# Mutating a nanobody against a Streptomyces acyl carrier protein

The target was an acyl carrier protein from Streptomyces. The nanobody's site on it was mostly helical, with hydrophobic side chains alongside polar and acidic ones.

Target sequence: MSDVSADFAARQESLRRNWCALLGVEEPAPEQNFFELGGDSMAAMELISRVHGETGCELPLDVLFTDGSLGELESAMR

Starting nanobody: EVQLLESGGGEVQPGGSLRLSCAASGFTVSENLVHWYRQAPGKQREWVSTITSDGSTLYASSVKGRFTISRDNAKNTLYLQMSSLRAEDTAVYYCAKDKTGYGFNEDWMYWGQGTLVTVKP

Predicted structure:
Amino acid sequence: MSDVSADFAARQESLRRNWCALLGVEEPAPEQNFFELGGDSMAAMELISRVHGETGCELPLDVLFTDGSLGELESAMR
Amino acid sequence: EVQLLESGGGEVQPGGSLRLSCAASGFTVSENLVHWYRQAPGKQREWVSTITSDGSTLYASSVKGRFTISRDNAKNTLYLQMSSLRAEDTAVYYCAKDKTGYGFNEDWMYWGQGTLVTVKP
């Protein structure tokens, strides 16, 4: 649990599951963009809240609100 | 129709302060998430700050502790109080509000026209 690599797998799983649930997509892909897929700022706040509640990871708001791609979010949570 | 009109930009010395304003119409600021973004010359637009409908405030790490977002509900106006300004804060500042209910849309925000802040070296 304290190993950064092991923690990343749990964080990635949480991010991808909640990403798909909030956007209504079946599979995550790194090129997907949260807002292009119909997410709004409220859903973005909910994504951040769910991942934080499940893993303790604070998703970077800078990345989400500036870029919005799943791949960039995953890179930033490493 | 949604309109956002920024003002308050100008030149300032490092360490100085400015207050930006964004007069909003076509929606109620206190019922929405509203944001400040900025774009420096030659760089990608970046998120700066958000205020939520319940009054919670969020900041990009680069401005936290130096900038304060606020609103005046009676005037339907968003503010950004900037202090301890640095050269890297030089940018055009935009206020923004989400578009609602869209699926395949590359532009997810309504934007103002922006107001320029220049922090002199």
């Amino acid at each position: 649990m304290s190993d950064v690599s092991a923690d990343f797998a749990a964080r990635q799983e949480s991010l991808r599951r909640n990403w798909c649930a909030l956007l209504g997509v079946e599979e995550p892909a790194p090129e997907q963009n949260f807002f292009e897929l119909g997410g709004d700022s409220m859903a973005a706040m909910e994504l951040i809240s769910r991942v934080h509640g499940e893993t303790g990871c604070e998703l970077p708001l800078d990345v989400l609100f500036t870029d919005g791609s799943l791949g960039e979010l995953e890179s930033a949570m490493r | 129709e949604v309109q956002l009109l920024e003002s308050g930009g100008g030149e300032v010395q490092p360490g100085g302060s400015l207050r930006l304003s964004c007069a909003a119409s076509g929606f109620t600021v206190s019922e929405n998430l509203v944001h400040w973004y900025r774009q420096a010359p030659g760089k990608q637009r970046e998120w700066v700050s958000t205020i939520t409908s319940d009054g919670s405030t969020l900041y990009a790490s680069s401005v936290k502790g130096r900038f304060t977002i606020s609103r005046d509900n009676a005037k339907n106006t968003l503010y950004l109080q900037m202090s301890s300004l640095r050269a890297e804060d030089t940018a055009v500042y935009y206020c923004a509000k989400d578009k609602t209910g869209y699926g395949f849309n590359e532009d997810w925000m309504y934007w103002g026209q922006g107001t320029l802040v220049t922090v002199k070296p």

The structures were modeled, so read every binding effect as a prediction rather than a measurement. Numbering is sequential along each chain, with no antibody scheme applied.

Initially, binder His35 and Asp98 hydrogen-bonded to target Ser41, with binder Leu33 packed alongside. Binder Leu58 lay against target Met45 and Leu61, and binder Trp108 against target Phe35. The nanobody framework engaged the target from Leu61 to Thr66.

## M109Y

M109Y, in CDR3, left computed binding about the same. Methionine had only grazed target Ser41, and tyrosine merely brushed target Phe35, Ser41 and Phe65, although binder Trp108 gained packing against target Glu36. The starting design was retained.

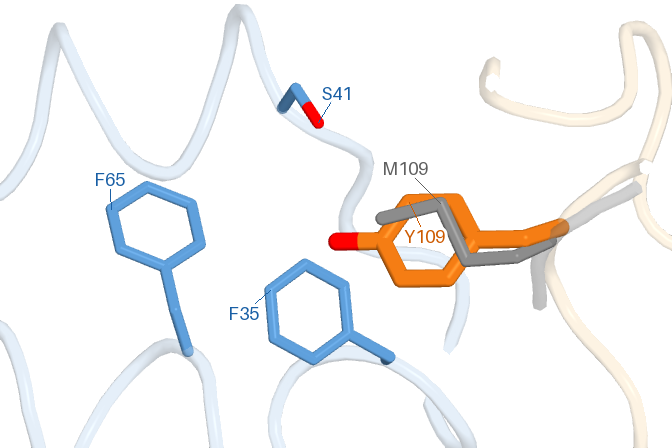
M109Y is shown with the old side chain in gray, the new one in orange, and target Phe35, Ser41 and Phe65 in blue. These views use one predicted model apiece and draw its polar contacts as dashes; the text follows the consensus of the predictions, so the two can differ.

## L33I

With L33I in CDR1, predicted binding was stronger, making this mutant the best design so far. Isoleucine kept leucine's contacts with target Ser41 and Met42, while binder His35 gained packing against target Phe65. Branching closer to the backbone may have improved the local fit without sacrificing hydrophobicity.

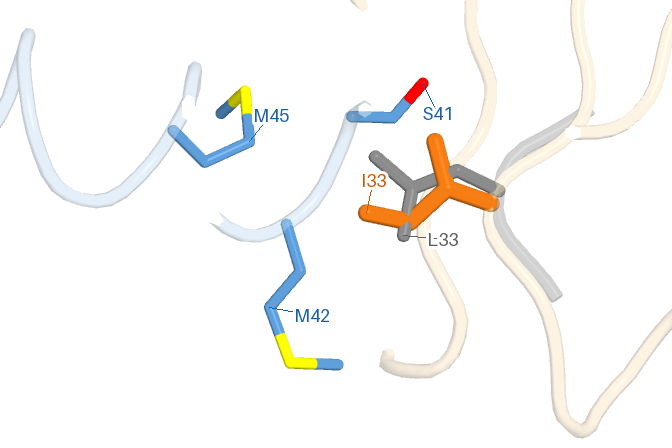
L33I is shown with target Ser41, Met42 and Met45.

## H35T and D98Q

Combining H35T in CDR1 with D98Q in CDR3 sent computed binding far down. Both original residues had hydrogen-bonded to target Ser41. Threonine is shorter than histidine, and glutamine is longer than aspartate and neutral, so either could have disrupted those bonds. The mutant could not be placed reliably on the target.

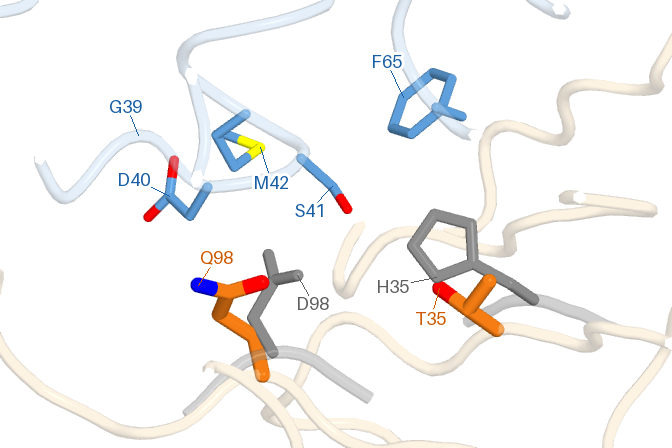
D98Q and H35T appear with target Gly39, Asp40, Ser41, Met42 and Phe65.

## I33T and M109S

The I33T and M109S mutant came out behind in the prediction. Binder Thr33 still met target Ser41 but lost Met42, plausibly because a small polar side chain suits methionine less well. Binder Ser109 also lost the faint touch on target Ser41, so the cost could not be assigned to either mutation.

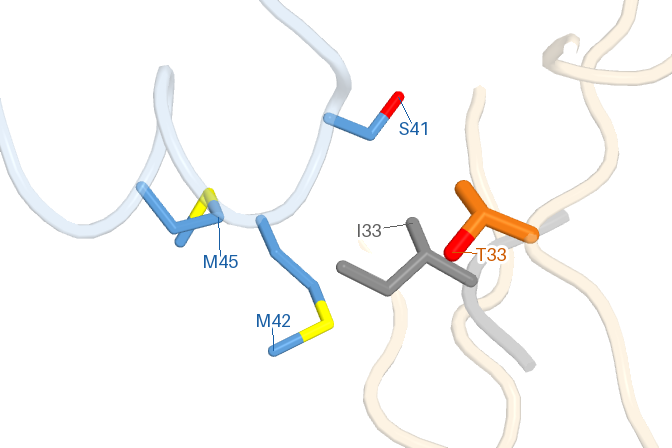
I33T is drawn with target Ser41, Met42 and Met45.

## H35M and W108I

H35M together with W108I in CDR3 had a strongly negative predicted effect. Methionine cannot reproduce histidine's hydrogen bond to target Ser41, and isoleucine offers less surface than the tryptophan that had covered target Phe35 and Glu36. Without a dependable model of the complex, both explanations remained tentative.

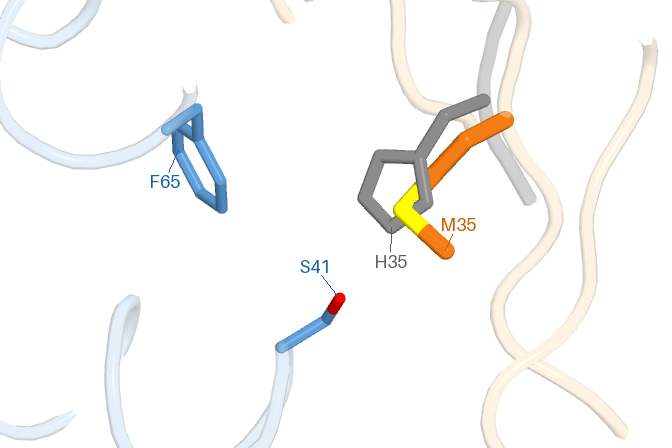
H35M is shown with target Ser41 and Phe65.

## I33L and W108N

Predicted binding was much weaker with I33L and W108N. The first undid the favorable mutation beside target Ser41 and Met42, and the second put a short amide where tryptophan had met target Phe35 and Glu36. No trustworthy binding arrangement emerged to show the new contacts.

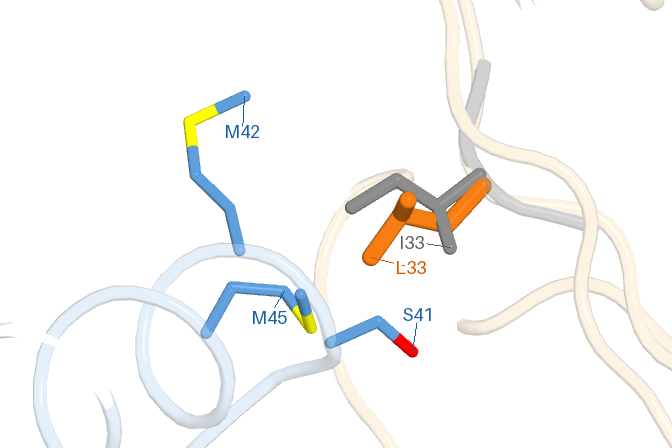
I33L is shown with target Ser41, Met42 and Met45, with the mutant laid onto the earlier design's pose.

## L58W and M109Y

Pairing L58W in CDR2 with M109Y moved computed binding up, and both entered the best design so far. Tryptophan preserved leucine's packing against target Met45 and Leu61, and binder Thr52 now reached Met45 too. Binder Tyr109 again only skimmed the target. Since M109Y alone had been neutral on the starting design, the broad tryptophan ring was the likelier contributor, though this mutant did not isolate it.

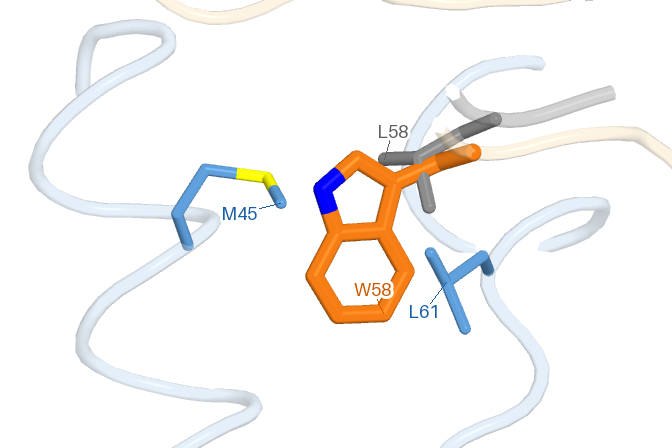
L58W appears with target Met45 and Leu61.

## D98N and G103L

The CDR3 pair D98N and G103L came out far behind in the prediction. The nanobody sat differently: binder Asp98 had hydrogen-bonded to target Ser41, whereas Asn98 lay against target Ser49 and hydrogen-bonded to target His52. Binder Gly103 had grazed target Phe35, Glu36 and Leu37, but leucine found no consistent contact.

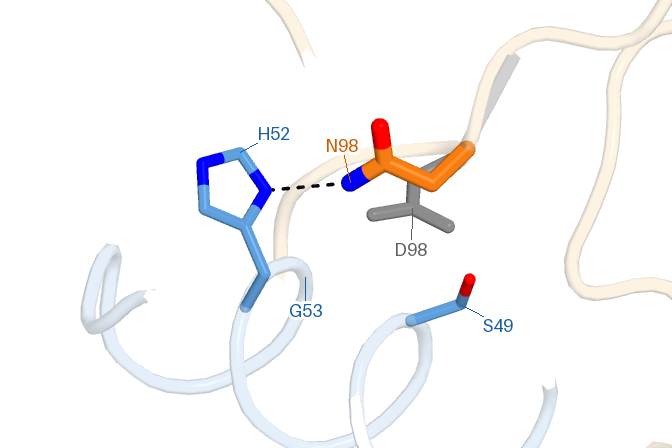
D98N is shown with target Ser49, His52 and Gly53, with the old binder laid onto the new pose.

## I33L and W108N with binder Trp58 and Tyr109

On the updated design, I33L and W108N again drove computed binding sharply down. The replaced residues had contacted target Ser41, Met42 and Phe35, and the mutant's placement was uncertain. Binder Trp58 and Tyr109 apparently could not compensate.

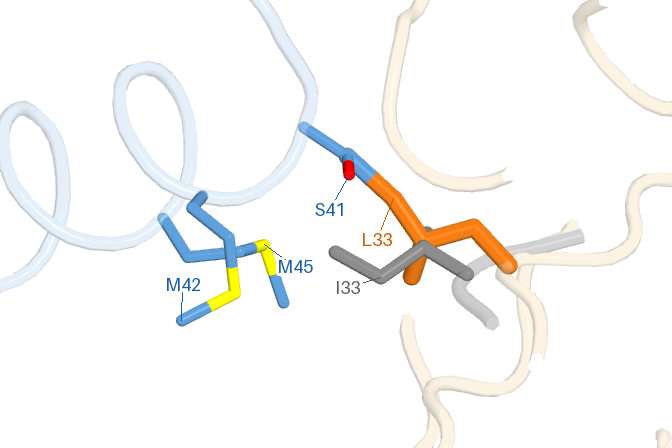
I33L is drawn with target Ser41, Met42 and Met45.

## W58I

W58I made predicted binding much weaker. Isoleucine still contacted target Met45 and Leu61 and even reached target Phe65, but binder His35 lost its own packing there. Hydrophobicity alone therefore seemed insufficient, and the side chain's shape may have influenced how its neighbors fitted.

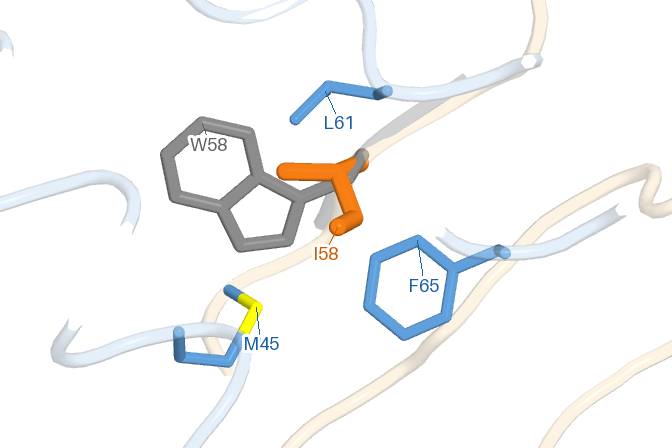
W58I appears with target Met45, Leu61 and Phe65.

## I33R and G103H

For I33R with G103H, the predicted effect was strongly negative. Arginine brought length and charge to the spot beside target Ser41 and Met42, while histidine replaced a flexible glycine near target Phe35. Either might have been hard to accommodate, but the modeled complex was too uncertain to tell.

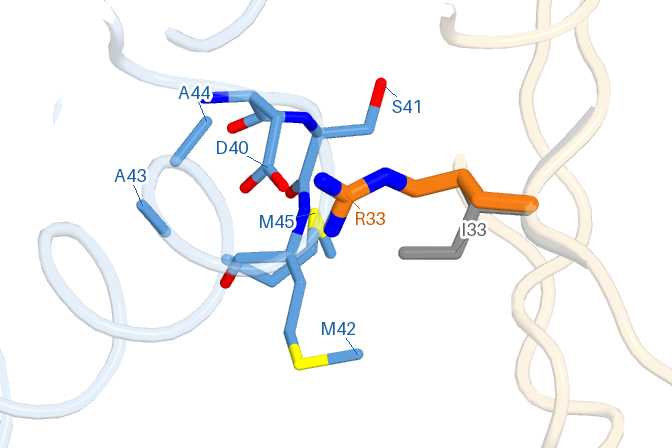
I33R is shown with target Asp40, Ser41, Met42, Ala43, Ala44 and Met45, with the mutant laid onto the earlier design's pose.

## T52L

T52L in CDR2 took computed binding steeply down. Leucine rested against target Met45 as threonine had, but binder His35 lost packing against target Phe65, as did binder Asp98 against target Ser41. The extra bulk probably nudged the surfaces out of alignment.

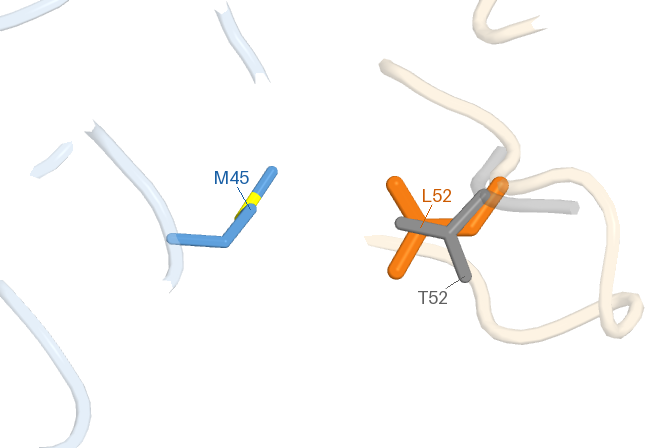
T52L is drawn with target Met45.

## H35T and W108F

H35T plus W108F finished far behind in the prediction. Histidine had engaged target Ser41 and Phe65, and tryptophan target Phe35, but no reliable complex was obtained for their replacements. Phenylalanine stayed aromatic, which made the lost histidine a reasonable suspect, though an unproven one.

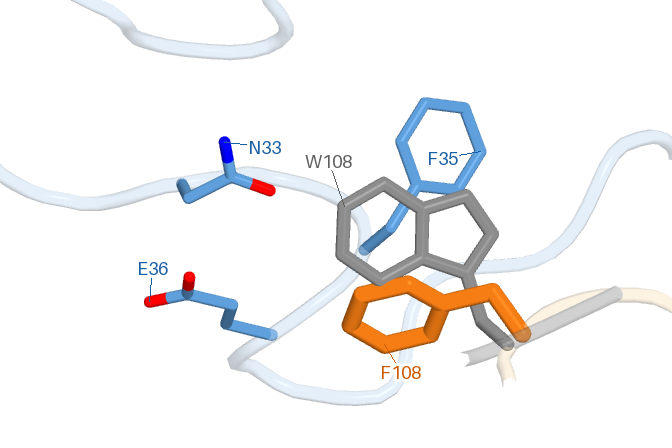
W108F appears with target Asn33, Phe35 and Glu36.

## D98N

D98N alone left predicted binding much weaker. The nanobody shifted again, trading this position's hydrogen bonds to target Ser41 for contacts with target Ser49 and His52. Removing a negative charge near target Asp40 might look helpful, but the carboxylate was probably worth more as an acceptor for that serine's backbone and hydroxyl.

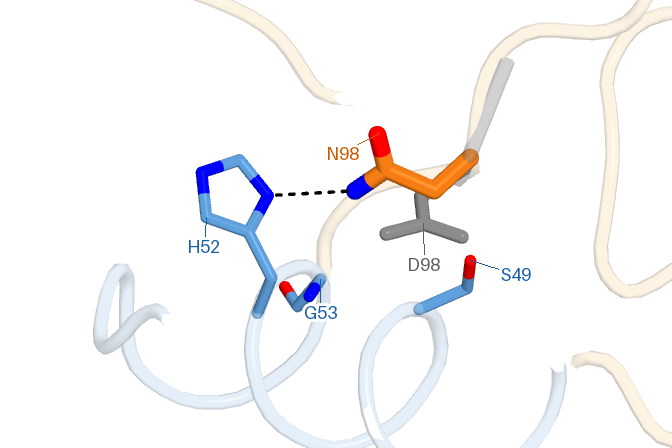
D98N is drawn with target Ser49, His52 and Gly53, with the old binder laid onto the new pose.

## Y59K

The predicted effect of Y59K in CDR2 was negative. Tyrosine had lightly touched target Asp62, and lysine formed no lasting contact despite its complementary charge. So small a contact change did not clearly explain the result.

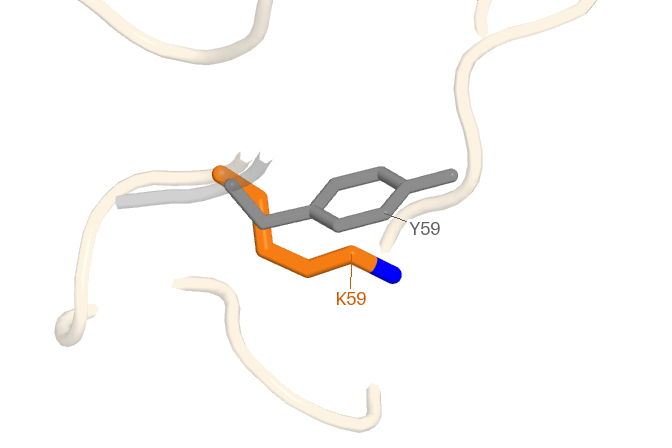
Y59K is shown with no target residue close enough to be drawn.

## Y59F and W108Q

Y59F with W108Q came out ahead in the prediction, and both were kept. Binder Phe59 brushed target Asp62 as tyrosine had, and binder Gln108 preserved the packing against target Phe35, so that contact did not require an aromatic ring. The contacts did not explain the gain, and neither mutation was tested alone.

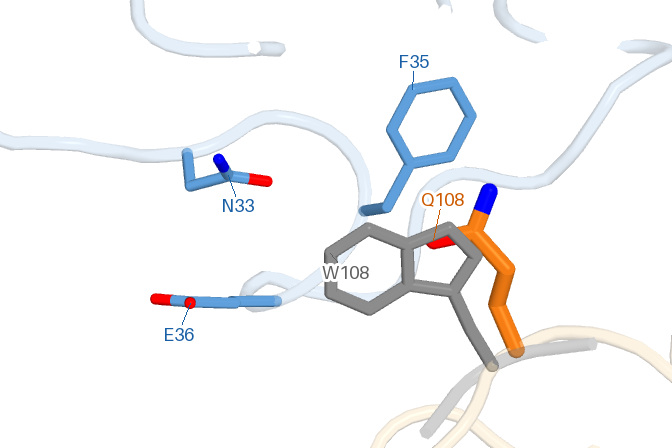
W108Q appears with target Asn33, Phe35 and Glu36.

## L33I, L58W, Y59F, W108Q and M109Y together

The best design overall carried these mutations. Its predicted binding was far stronger than the starting nanobody's, with moderate confidence in the modeled interface.

Final sequence: EVQLLESGGGEVQPGGSLRLSCAASGFTVSENIVHWYRQAPGKQREWVSTITSDGSTWFASSVKGRFTISRDNAKNTLYLQMSSLRAEDTAVYYCAKDKTGYGFNEDQYYWGQGTLVTVKP

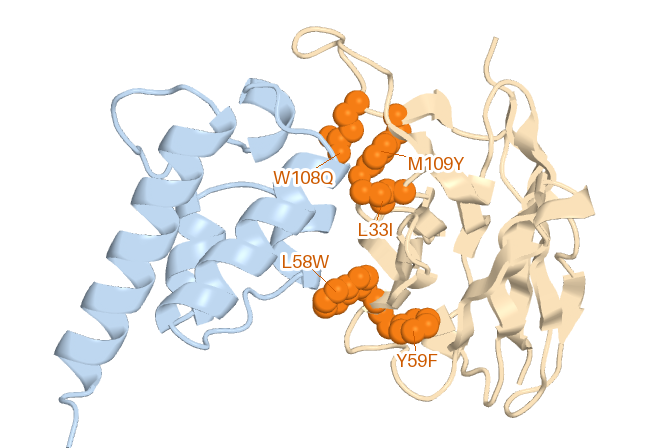
The whole final complex shows the target in pale blue, the binder in pale orange, and side chains that differ from the start as orange spheres.

## What this target wants from a binder

The predictions favored a polar anchor on target Ser41, made of binder Asp98 and probably His35, which was never mutated alone. Around it, they favored branched, hydrophobic Ile33 against target Met42, small Thr52 against target Met45, and broad Trp58 across target Met45 and Leu61.

The framework supplied contacts that no mutant probed. Binder Tyr37 hydrogen-bonded to the backbone of target Phe65, binder Trp47 covered target Leu61, Asp62 and Phe65, and binder Ser61 hydrogen-bonded to target Asp62. Binder position 108 accepted tryptophan or, alongside Phe59, glutamine.

On the binder, the predictions argued against asparagine at 98, leucine's bulk at 52, isoleucine at 58 and lysine at 59. Less directly, the paired mutations discouraged replacing His35 or putting a polar or charged side chain at 33.